# Fitting an antibody to the strands of a PaaI family thioesterase

An exposed stretch of β-strands poses an awkward chemical problem. Greasy side chains lie next to charged ones, so a binder has to cover the former without stranding the latter. This site, on a PaaI family thioesterase from Gammaproteobacteria, mixes valines and a phenylalanine with histidines, acids and bases, with a helix at one side.

The target sequence: MRKHEMTVSSLNELPLFKALGFRIVHLDETSVVLHLDEENPCYRGGFGVLQNVGVNGSVICAALEAAIGVCGYASLGHQPAGVIEFSAKILRIVRGGSPFIKAQVDRKSASLAFVSATLESARGGVCAQASGICALPGQPR

The starting antibody Fv: VH: EVQLAESGGGLVQPGGSLRLSCAASGFTLSSYIMHWVRQVTGNGLEWVSTIIIPSFTRYSDSVKGRFTVSRENAKNALFLQINGLRAGDTAVYYCARSDYWHPLRFDLWGRGTLVTVSS VL: DIQMTQSPSSLSASLGDRVTITCRASQTIDNELNWYQQKPGKAPKLLIYGASSLHIGVPSRFSGSGSGTDFTLTISSLQPEDFATYYCQQSYTYSRPTFGQGTRLEIK

Predicted starting complex, target first:
Amino acid sequence: MRKHEMTVSSLNELPLFKALGFRIVHLDETSVVLHLDEENPCYRGGFGVLQNVGVNGSVICAALEAAIGVCGYASLGHQPAGVIEFSAKILRIVRGGSPFIKAQVDRKSASLAFVSATLESARGGVCAQASGICALPGQPR
Amino acid sequence: EVQLAESGGGLVQPGGSLRLSCAASGFTLSSYIMHWVRQVTGNGLEWVSTIIIPSFTRYSDSVKGRFTVSRENAKNALFLQINGLRAGDTAVYYCARSDYWHPLRFDLWGRGTLVTVSS
Amino acid sequence: DIQMTQSPSSLSASLGDRVTITCRASQTIDNELNWYQQKPGKAPKLLIYGASSLHIGVPSRFSGSGSGTDFTLTISSLQPEDFATYYCQQSYTYSRPTFGQGTRLEIK
């Protein structure tokens, strides 16, 4: 099991995390917190040229899905699992500093994890929410 | 310049409560992860609590349900409400910080505040 | 929880000595180990992070090594200000950091 285990350090070095400025600041068997570096140029809304449109929705969705995936990975025994269902709602504009994503396991079985996530602004308001299902490979769907 | 200063410790009877404070100067406390760590005389250091964001706090098993960590950004201060105190809670309580890149690298500590629970 | 065991518990040494303190984790923690120095009545100070990286402002006579479960803090030539208690701390489990019991370094 531990021979193929990804650590927080190695997860934070993944190309996607580095490119989009995602950083795990907390991880345990039931929860993860991500910091999103608002200075990352991929975050700019309006194709990177419009002001006051906040963080672009594609980055928000990518971050929520990444948090759900990491949370499922940790909760299913640090085994490679895929996100087989993902749903997100963007509730308001994300701005005013670097936001955070909090994800937690709501339910799990031996092979599935049901995970919810919220994105909070630097000021603490919920700006987006998501849910997903993580599954171990080769499991019935 | 960059400093943390704890206060609010004292002598308390078993079952009592205290509110510990940690004032930050020279930096914005809400830009960092904040922790409480305690030290019993003659024993080592024990992690107590962490606040990453107001909606995400963590506690060691020995204090869960009795201690509550919070911060007040307007005051640039961290707090620890400690209830149901027991003899085993007697310790020097430190606040400590870490950055988001290294959440468990405690790069700044206060001088500590002593909590004594009389038997 | 990951137990961190330091040895020795205490150590007497003379100025100019090379001192080695070890720390063992109950399971692999890769290189996720920090070292702290604490003088009596003072706050701990970060010395080494990531097993071997020197924190800013720490004298170069301090060094750290190791990975996996076995780690070493070395002071190459003891100075008067180095007499203190040293703690290792694992940062591998973000949920529950744990510390070694400490190694007290005393003047001989």
């Amino acid at each position: 099991m531990r021979k193929h285990e990804m650590t927080v350090s190695s997860l934070n070095e993944l190309p996607l995390f580095k490119a989009l400025g995602f950083r795990i600041v907390h991880l345990d068997e039931t929860s993860v917190v991500l910091h999103l570096d608002e200075e990352n140029p991929c975050y700019r809304g309006g194709f990177g040229v419009l002001q006051n449109v906040g963080v672009n929705g594609s980055v928000i969705c990518a971050a929520l899905e990444a948090a759900i995936g990491v949370c499922g990975y940790a909760s299913l025994g640090h085994q490679p699992a895929g996100v087989i269902e993902f749903s997100a709602k963007i509730l308001r504009i994300v701005r005013g500093g670097s936001p955070f994503i909090k994800a937690q396991v709501d339910r799990k079985s031996a092979s599935l994890a049901f995970v919810s996530a919220t994105l909070e602004s630097a000021r603490g308001g919920v700006c987006a929410q998501a849910s997903g299902i993580c599954a171990l490979p080769g499991q019935p769907r | 310049e960059v400093q943390l200063a704890e206060s609010g410790g004292g002598l308390v009877q078993p079952g009592g409560s205290l509110r510990l404070s940690c004032a930050a100067s020279g930096f914005t406390l809400s830009s960092y992860i904040m922790h409480w760590v305690r030290q019993v005389t003659g024993n080592g250091l024990e992690w107590v609590s962490t606040i990453i964001i107001p909606s995400f706090t963590r506690y060691s098993d020995s204090v869960k349900g009795r201690f509550t960590v919070s911060r007040e950004n307007a005051k640039n201060a961290l707090f620890l409400q400690i209830n149901g105190l027991r003899a085993g809670d007697t310790a020097v309580y430190y606040c400590a910080r870490s950055d988001y890149w290294h959440p468990l690298r405690f790069d700044l500590w206060g001088r500590g505040t002593l909590v004594t629970v009389s038997s | 929880d990951i137990q961190m065991t330091q040895s020795p518990s205490s150590l007497s040494a003379s100025l100019g000595d090379r001192v080695t303190i070890t720390c063992r984790a109950s399971q692999t923690i890769d290189n996720e180990l920090n070292w702290y120095q604490q003088k009596p009545g003072k706050a701990p100070k970060l010395l080494i992070y990531g097993a071997s990286s020197l924190h800013i402002g720490v004298p170069s006579r301090f060094s750290g090594s190791g990975s996996g479960t076995d780690f070493t803090l070395t002071i190459s030539s003891l100075q008067p200000e180095d007499f203190a208690t040293y703690y290792c701390q694992q940062s591998y489990t973000y949920s529950r950091p744990t510390f070694g019991q400490g190694t007290r370094l005393e003047i001989k």

Residues are numbered sequentially along each chain, without an antibody numbering scheme. All structures and outcomes here were computed, and none was measured. Each variant carried one substitution and was compared with its parent, the best design up to that point.

## Heavy-chain R58F

In CDR-H2, heavy-chain R58 lay against target H26 and hydrogen-bonded to it. The binder with R58F was predicted to outbind the parent, and replaced it.

The phenylalanine gave up the hydrogen bond but touched both H26 and V33. Nearby, heavy-chain I52, I53 and F56 gained contacts, while S55 and F56 each lost one. Broader nonpolar packing may have paid for the missing bonds.

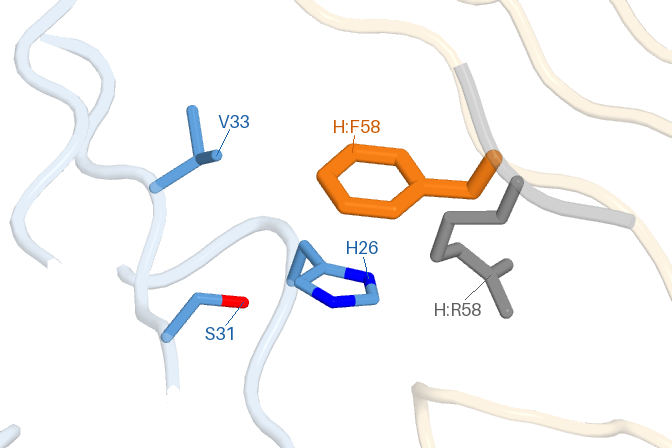
Heavy-chain R58F beside target H26, S31 and V33, with the old side chain gray, the new one orange and target residues blue. These views use one predicted model apiece and draw its polar contacts as dashes; the text follows the consensus of the predictions, so the two can differ.

## Light-chain T93F

Light-chain T93, in CDR-L3, had no steady contact with the target. The modelled interface with T93F was likely as good as the parent's, and threonine stayed.

The ring reached target V8 and V25. Light-chain Y94 already covered both, so there may have been little left to gain.

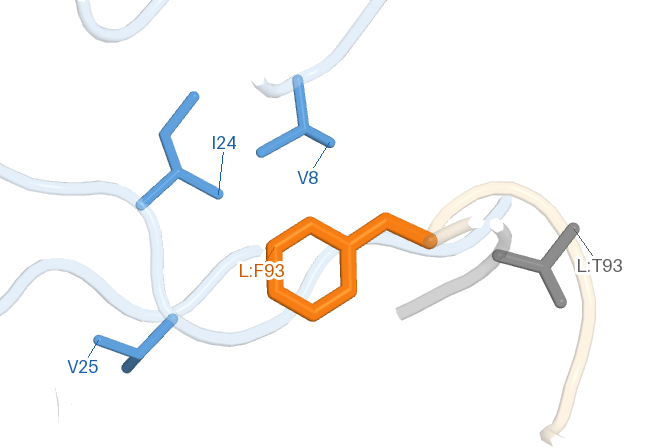
Light-chain T93F with target V8, I24 and V25.

## Heavy-chain S55I

Heavy-chain S55, in CDR-H2, hydrogen-bonded to target E120. With S55I, predicted affinity fell sharply.

No reliable bound structure emerged. Isoleucine has no hydroxyl to offer the carboxylate, and its bulk may also have crowded the site.

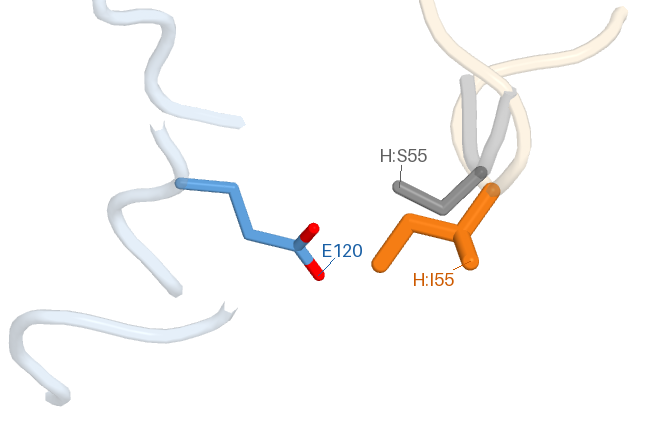
Heavy-chain S55I with target E120.

## Heavy-chain W101K

Heavy-chain W101, in CDR-H3, rested on target R23 and made a backbone hydrogen bond to it. Computationally, the W101K variant bound more favorably than the parent, and it was carried forward.

Lysine still lay against R23, but the hydrogen bond disappeared, as did the contact between heavy-chain I52 and target V25. These contacts do not explain the gain, though they suggest the large indole was dispensable.

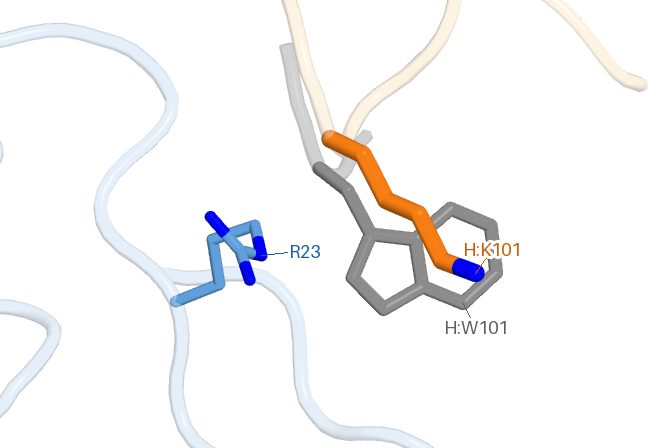
Heavy-chain W101K with target R23.

## Heavy-chain I52F

Heavy-chain I52, in CDR-H2, sat against target V33 and F100. The binder with I52F was predicted to underperform the parent by a wide margin.

The ring kept both partners and added V25 and H26, but heavy-chain K101 lost touch with target R23. A differently shaped side chain here may have disturbed the fit elsewhere.

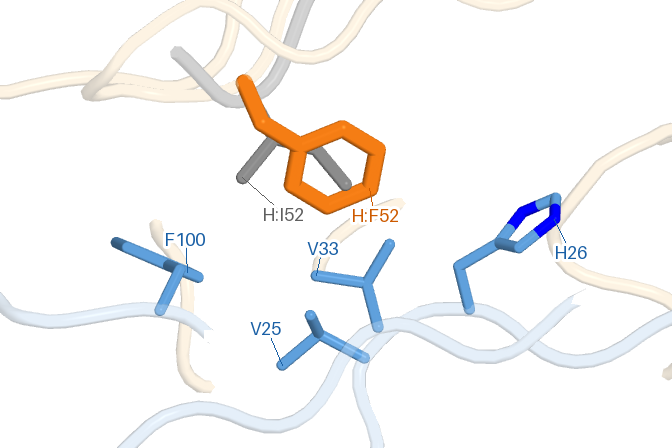
Heavy-chain I52F among target V25, H26, V33 and F100.

## Light-chain Y92T

Light-chain Y92, in CDR-L3, leaned on target T7, a loop residue just before the helix. The computed interface with Y92T was likely much worse than the parent's.

Threonine made no lasting contact. It was probably too short to reach this edge of the site.

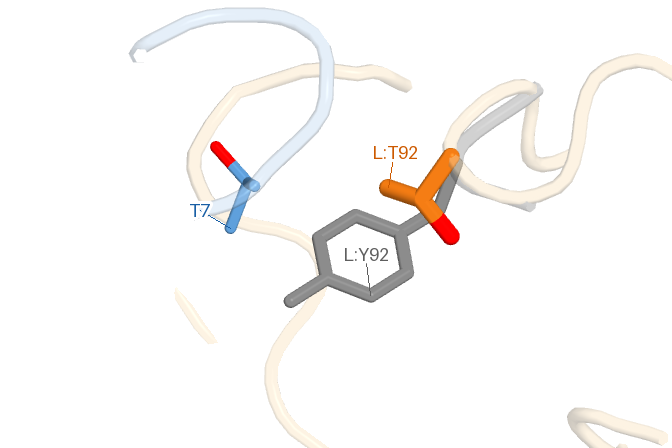
Light-chain Y92T with target T7.

## Light-chain Y94E

Light-chain Y94 spanned target V8 on the helix and I24 and V25 on a strand, with a backbone hydrogen bond to H26. After Y94E, predicted affinity dropped steeply.

Glutamate touched only V8 and L27. Light-chain T93 picked up V8, but light-chain S95 lost target D28. A carboxylate was probably a poor replacement for a ring in these hydrophobic surroundings.

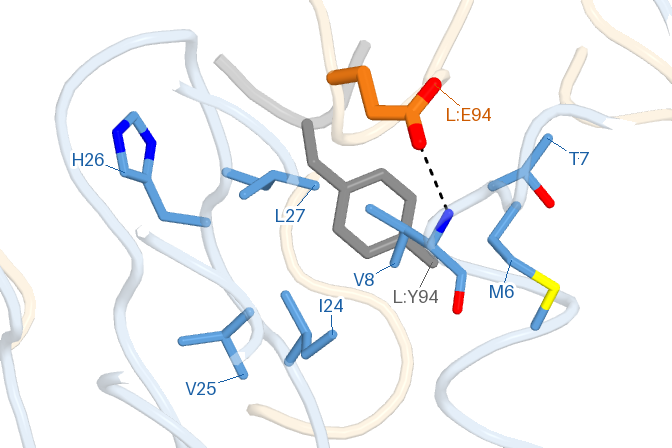
Light-chain Y94E with target V8, I24, V25, H26 and L27.

## Heavy-chain P103R

Heavy-chain P103, in CDR-H3, pressed against target V25. In the calculations, the P103R variant bound far less favorably than the parent.

Arginine found no stable partner, and two other contacts vanished: heavy-chain K101 with target R23, and light-chain S95 with target D28. Proline's compactness and its restraint on the backbone may both have mattered.

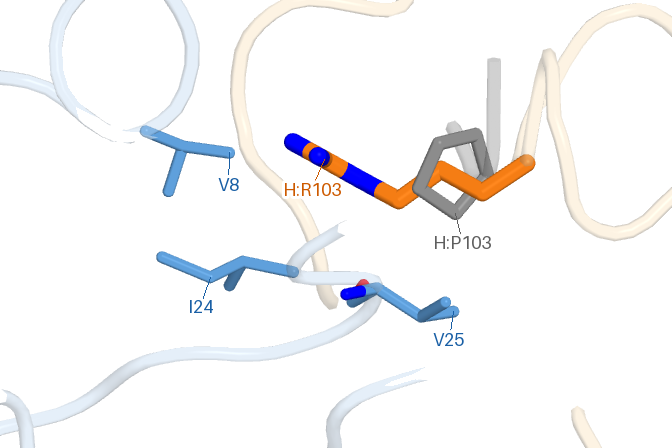
Heavy-chain P103R with target V8, I24 and V25.

## Heavy-chain I52L

This substitution moved one methyl branch of heavy-chain I52, the residue against target V33 and F100. The binder with I52L was expected to fall far short of the parent.

Leucine kept V33 but traded F100 for V25. Heavy-chain F58 lost target K102, while heavy-chain R71 gained a hydrogen bond to the backbone of target A122. Taken with I52F, this suggested that isoleucine's shape mattered beyond its hydrophobicity.

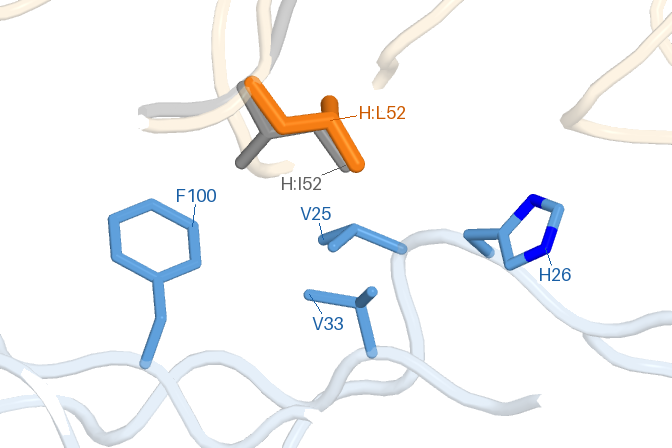
Heavy-chain I52L among target V25, H26, V33 and F100.

## Heavy-chain P103W

Here tryptophan replaced the heavy-chain proline resting on target V25. The predicted interface with P103W was likely far poorer than the parent's.

The complex could not be modelled with confidence. A charged and an aromatic replacement had now both fared badly, pointing to limited room or a need for proline's backbone geometry.

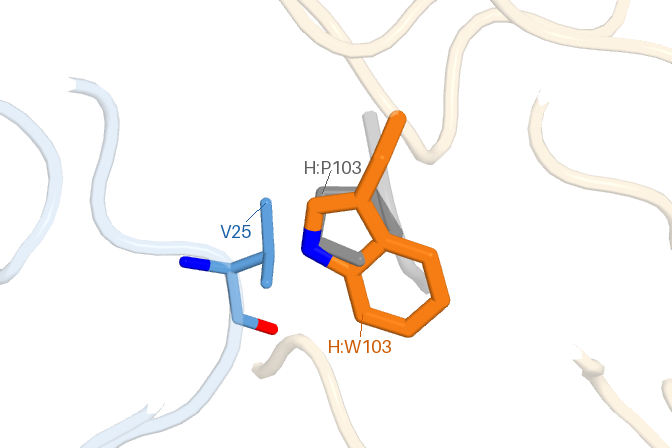
Heavy-chain P103W with target V25.

## Heavy-chain F58K

Heavy-chain F58 contacted target H26, V33 and K102 in the parent. With F58K, predicted affinity improved, and this variant became the parent.

Lysine touched only H26 and restored a hydrogen bond to it. Heavy-chain S55 gained backbone and side-chain hydrogen bonds to target K102. Heavy-chain I52 shifted from target V33 to V25, while heavy-chain I53 and F56 each lost a contact. Arginine had also bonded to H26, so the advantage may have come from a slimmer donor that let the loop settle against K102.

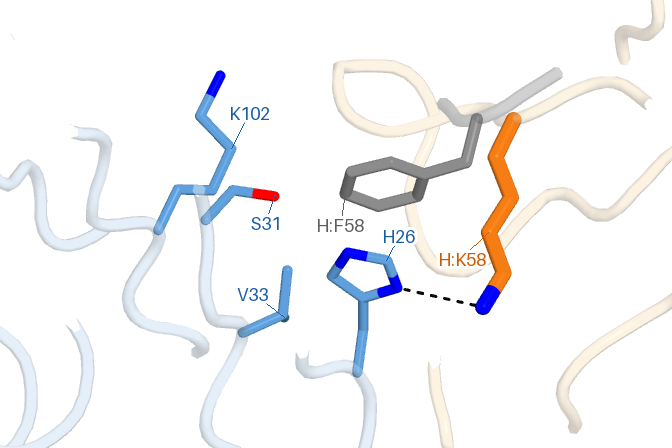
Heavy-chain F58K with target H26, S31, V33 and K102.

## Heavy-chain S55W

Heavy-chain S55 now hydrogen-bonded to both target K102 and E120. Computationally, the S55W variant bound much less favorably than the parent.

As with isoleucine, no trustworthy binding arrangement was found. Both substitutions removed the hydroxyl and added bulk, so either change could have been responsible.

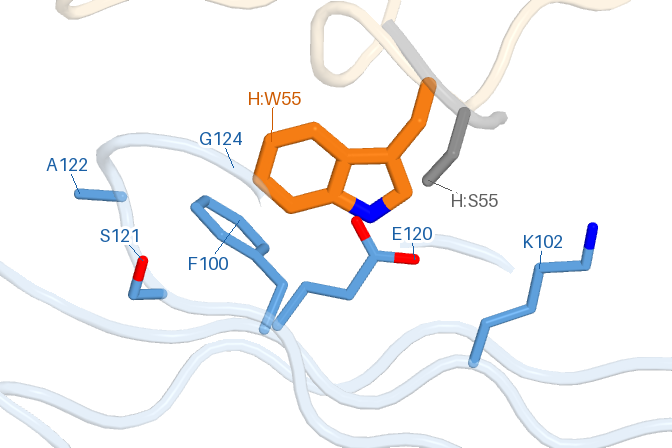
Heavy-chain S55W with target F100, K102 and E120.

## Heavy-chain K101Y

In this parent, heavy-chain K101 lay along target R23 and made a backbone hydrogen bond to it. The binder with K101Y was predicted to match the parent, so lysine remained.

Tyrosine preserved both interactions. A positive charge was apparently unnecessary here, although the contacts left tryptophan's poorer showing unexplained.

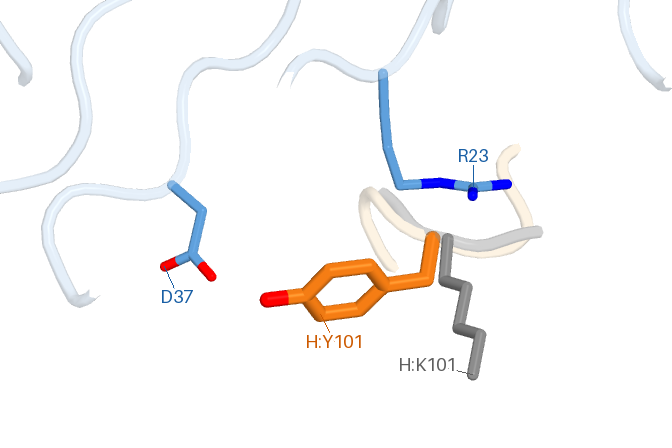
Heavy-chain K101Y with target R23 and D37.

## Light-chain Y94S

Light-chain Y94 now touched target V8, I24, V25 and H26, and kept its backbone hydrogen bond to H26. The modelled interface with Y94S was likely worse than the parent's.

Serine only grazed V8 and L27. Light-chain T93 reached V8, but light-chain S95 lost both its backbone hydrogen bond with target L27 and its contact with D28. The tyrosine seemed to have held its neighbor against the strand.

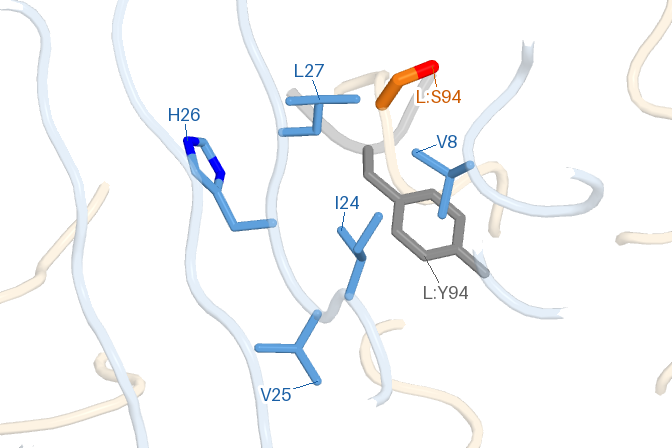
Light-chain Y94S with target V8, I24, V25, H26 and L27.

## Light-chain Y94W

This variant put a larger aromatic in place of the light-chain tyrosine bridging target V8 and I24 through H26. With Y94W, predicted affinity declined.

Tryptophan retained only V8, and light-chain S95 again lost target L27 and D28. Smaller, charged and larger replacements all gave up I24, V25 and H26, suggesting a space well matched to tyrosine.

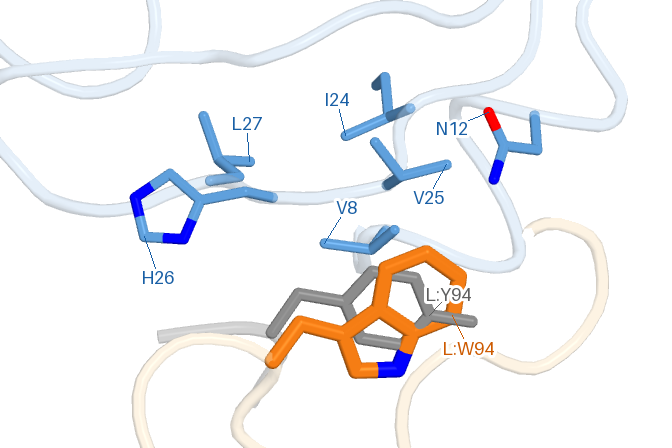
Light-chain Y94W with target V8, I24, V25, H26 and L27.

## Heavy-chain K58R

Heavy-chain K58 lay against target H26 and hydrogen-bonded to it. In the calculations, the K58R variant bound far less favorably than the parent.

Arginine still touched H26 and formed a salt bridge with D28, while heavy-chain R71 bonded to the backbone of target A122. However, position 58 lost its hydrogen bond to H26, heavy-chain S55 lost its side-chain bond to target K102, and light-chain Y94 lost target I24 and its backbone bond to H26. The broader guanidinium may have unsettled more than its salt bridge repaid.

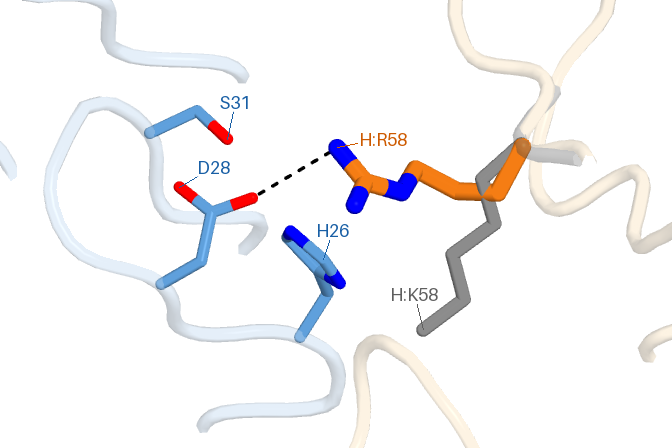
Heavy-chain K58R with target H26, D28 and S31.

## What this target wants

The best design carried heavy-chain R58K, reached by way of phenylalanine, and heavy-chain W101K. It had a confidently modelled interface and was predicted to bind far better than the starting antibody.

Its sequence: VH: EVQLAESGGGLVQPGGSLRLSCAASGFTLSSYIMHWVRQVTGNGLEWVSTIIIPSFTKYSDSVKGRFTVSRENAKNALFLQINGLRAGDTAVYYCARSDYKHPLRFDLWGRGTLVTVSS VL: DIQMTQSPSSLSASLGDRVTITCRASQTIDNELNWYQQKPGKAPKLLIYGASSLHIGVPSRFSGSGSGTDFTLTISSLQPEDFATYYCQQSYTYSRPTFGQGTRLEIK

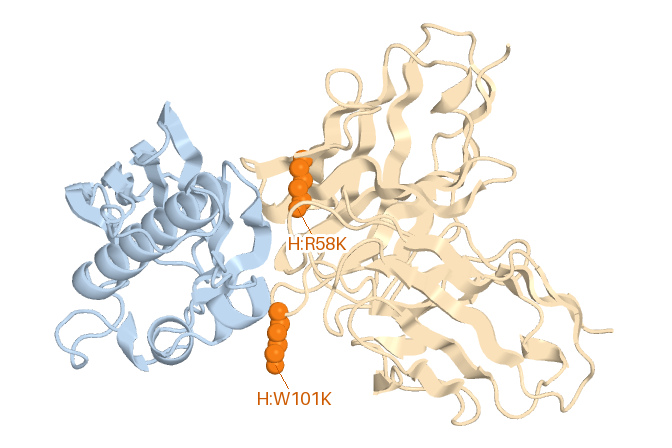
The final complex, with the target pale blue, the binder pale orange and the side chains that differ from the start as orange spheres.

The predictions favored closely fitted cover over target V25 and F100, especially from isoleucine at heavy-chain 52 and proline at heavy-chain 103. Heavy-chain I33, I53, F56 and Y100 also contacted this face but were never varied. On the light chain, they favored tyrosine at 94 to bridge helix and strand, and tyrosine at 92 to reach target T7.

At the polar positions, they favored a small serine at heavy-chain 55 for target K102 and E120, and lysine at heavy-chain 58 for target H26, ahead of phenylalanine and then arginine. Heavy-chain 101 accepted lysine or tyrosine beside target R23, and light-chain 93 tolerated a ring without benefit.

They argued against bulk at heavy-chain 55 and 103, a change of shape at heavy-chain 52, and shortening either light-chain tyrosine. Even a new salt bridge or extra hydrophobic contacts fared poorly when the surrounding interactions came apart.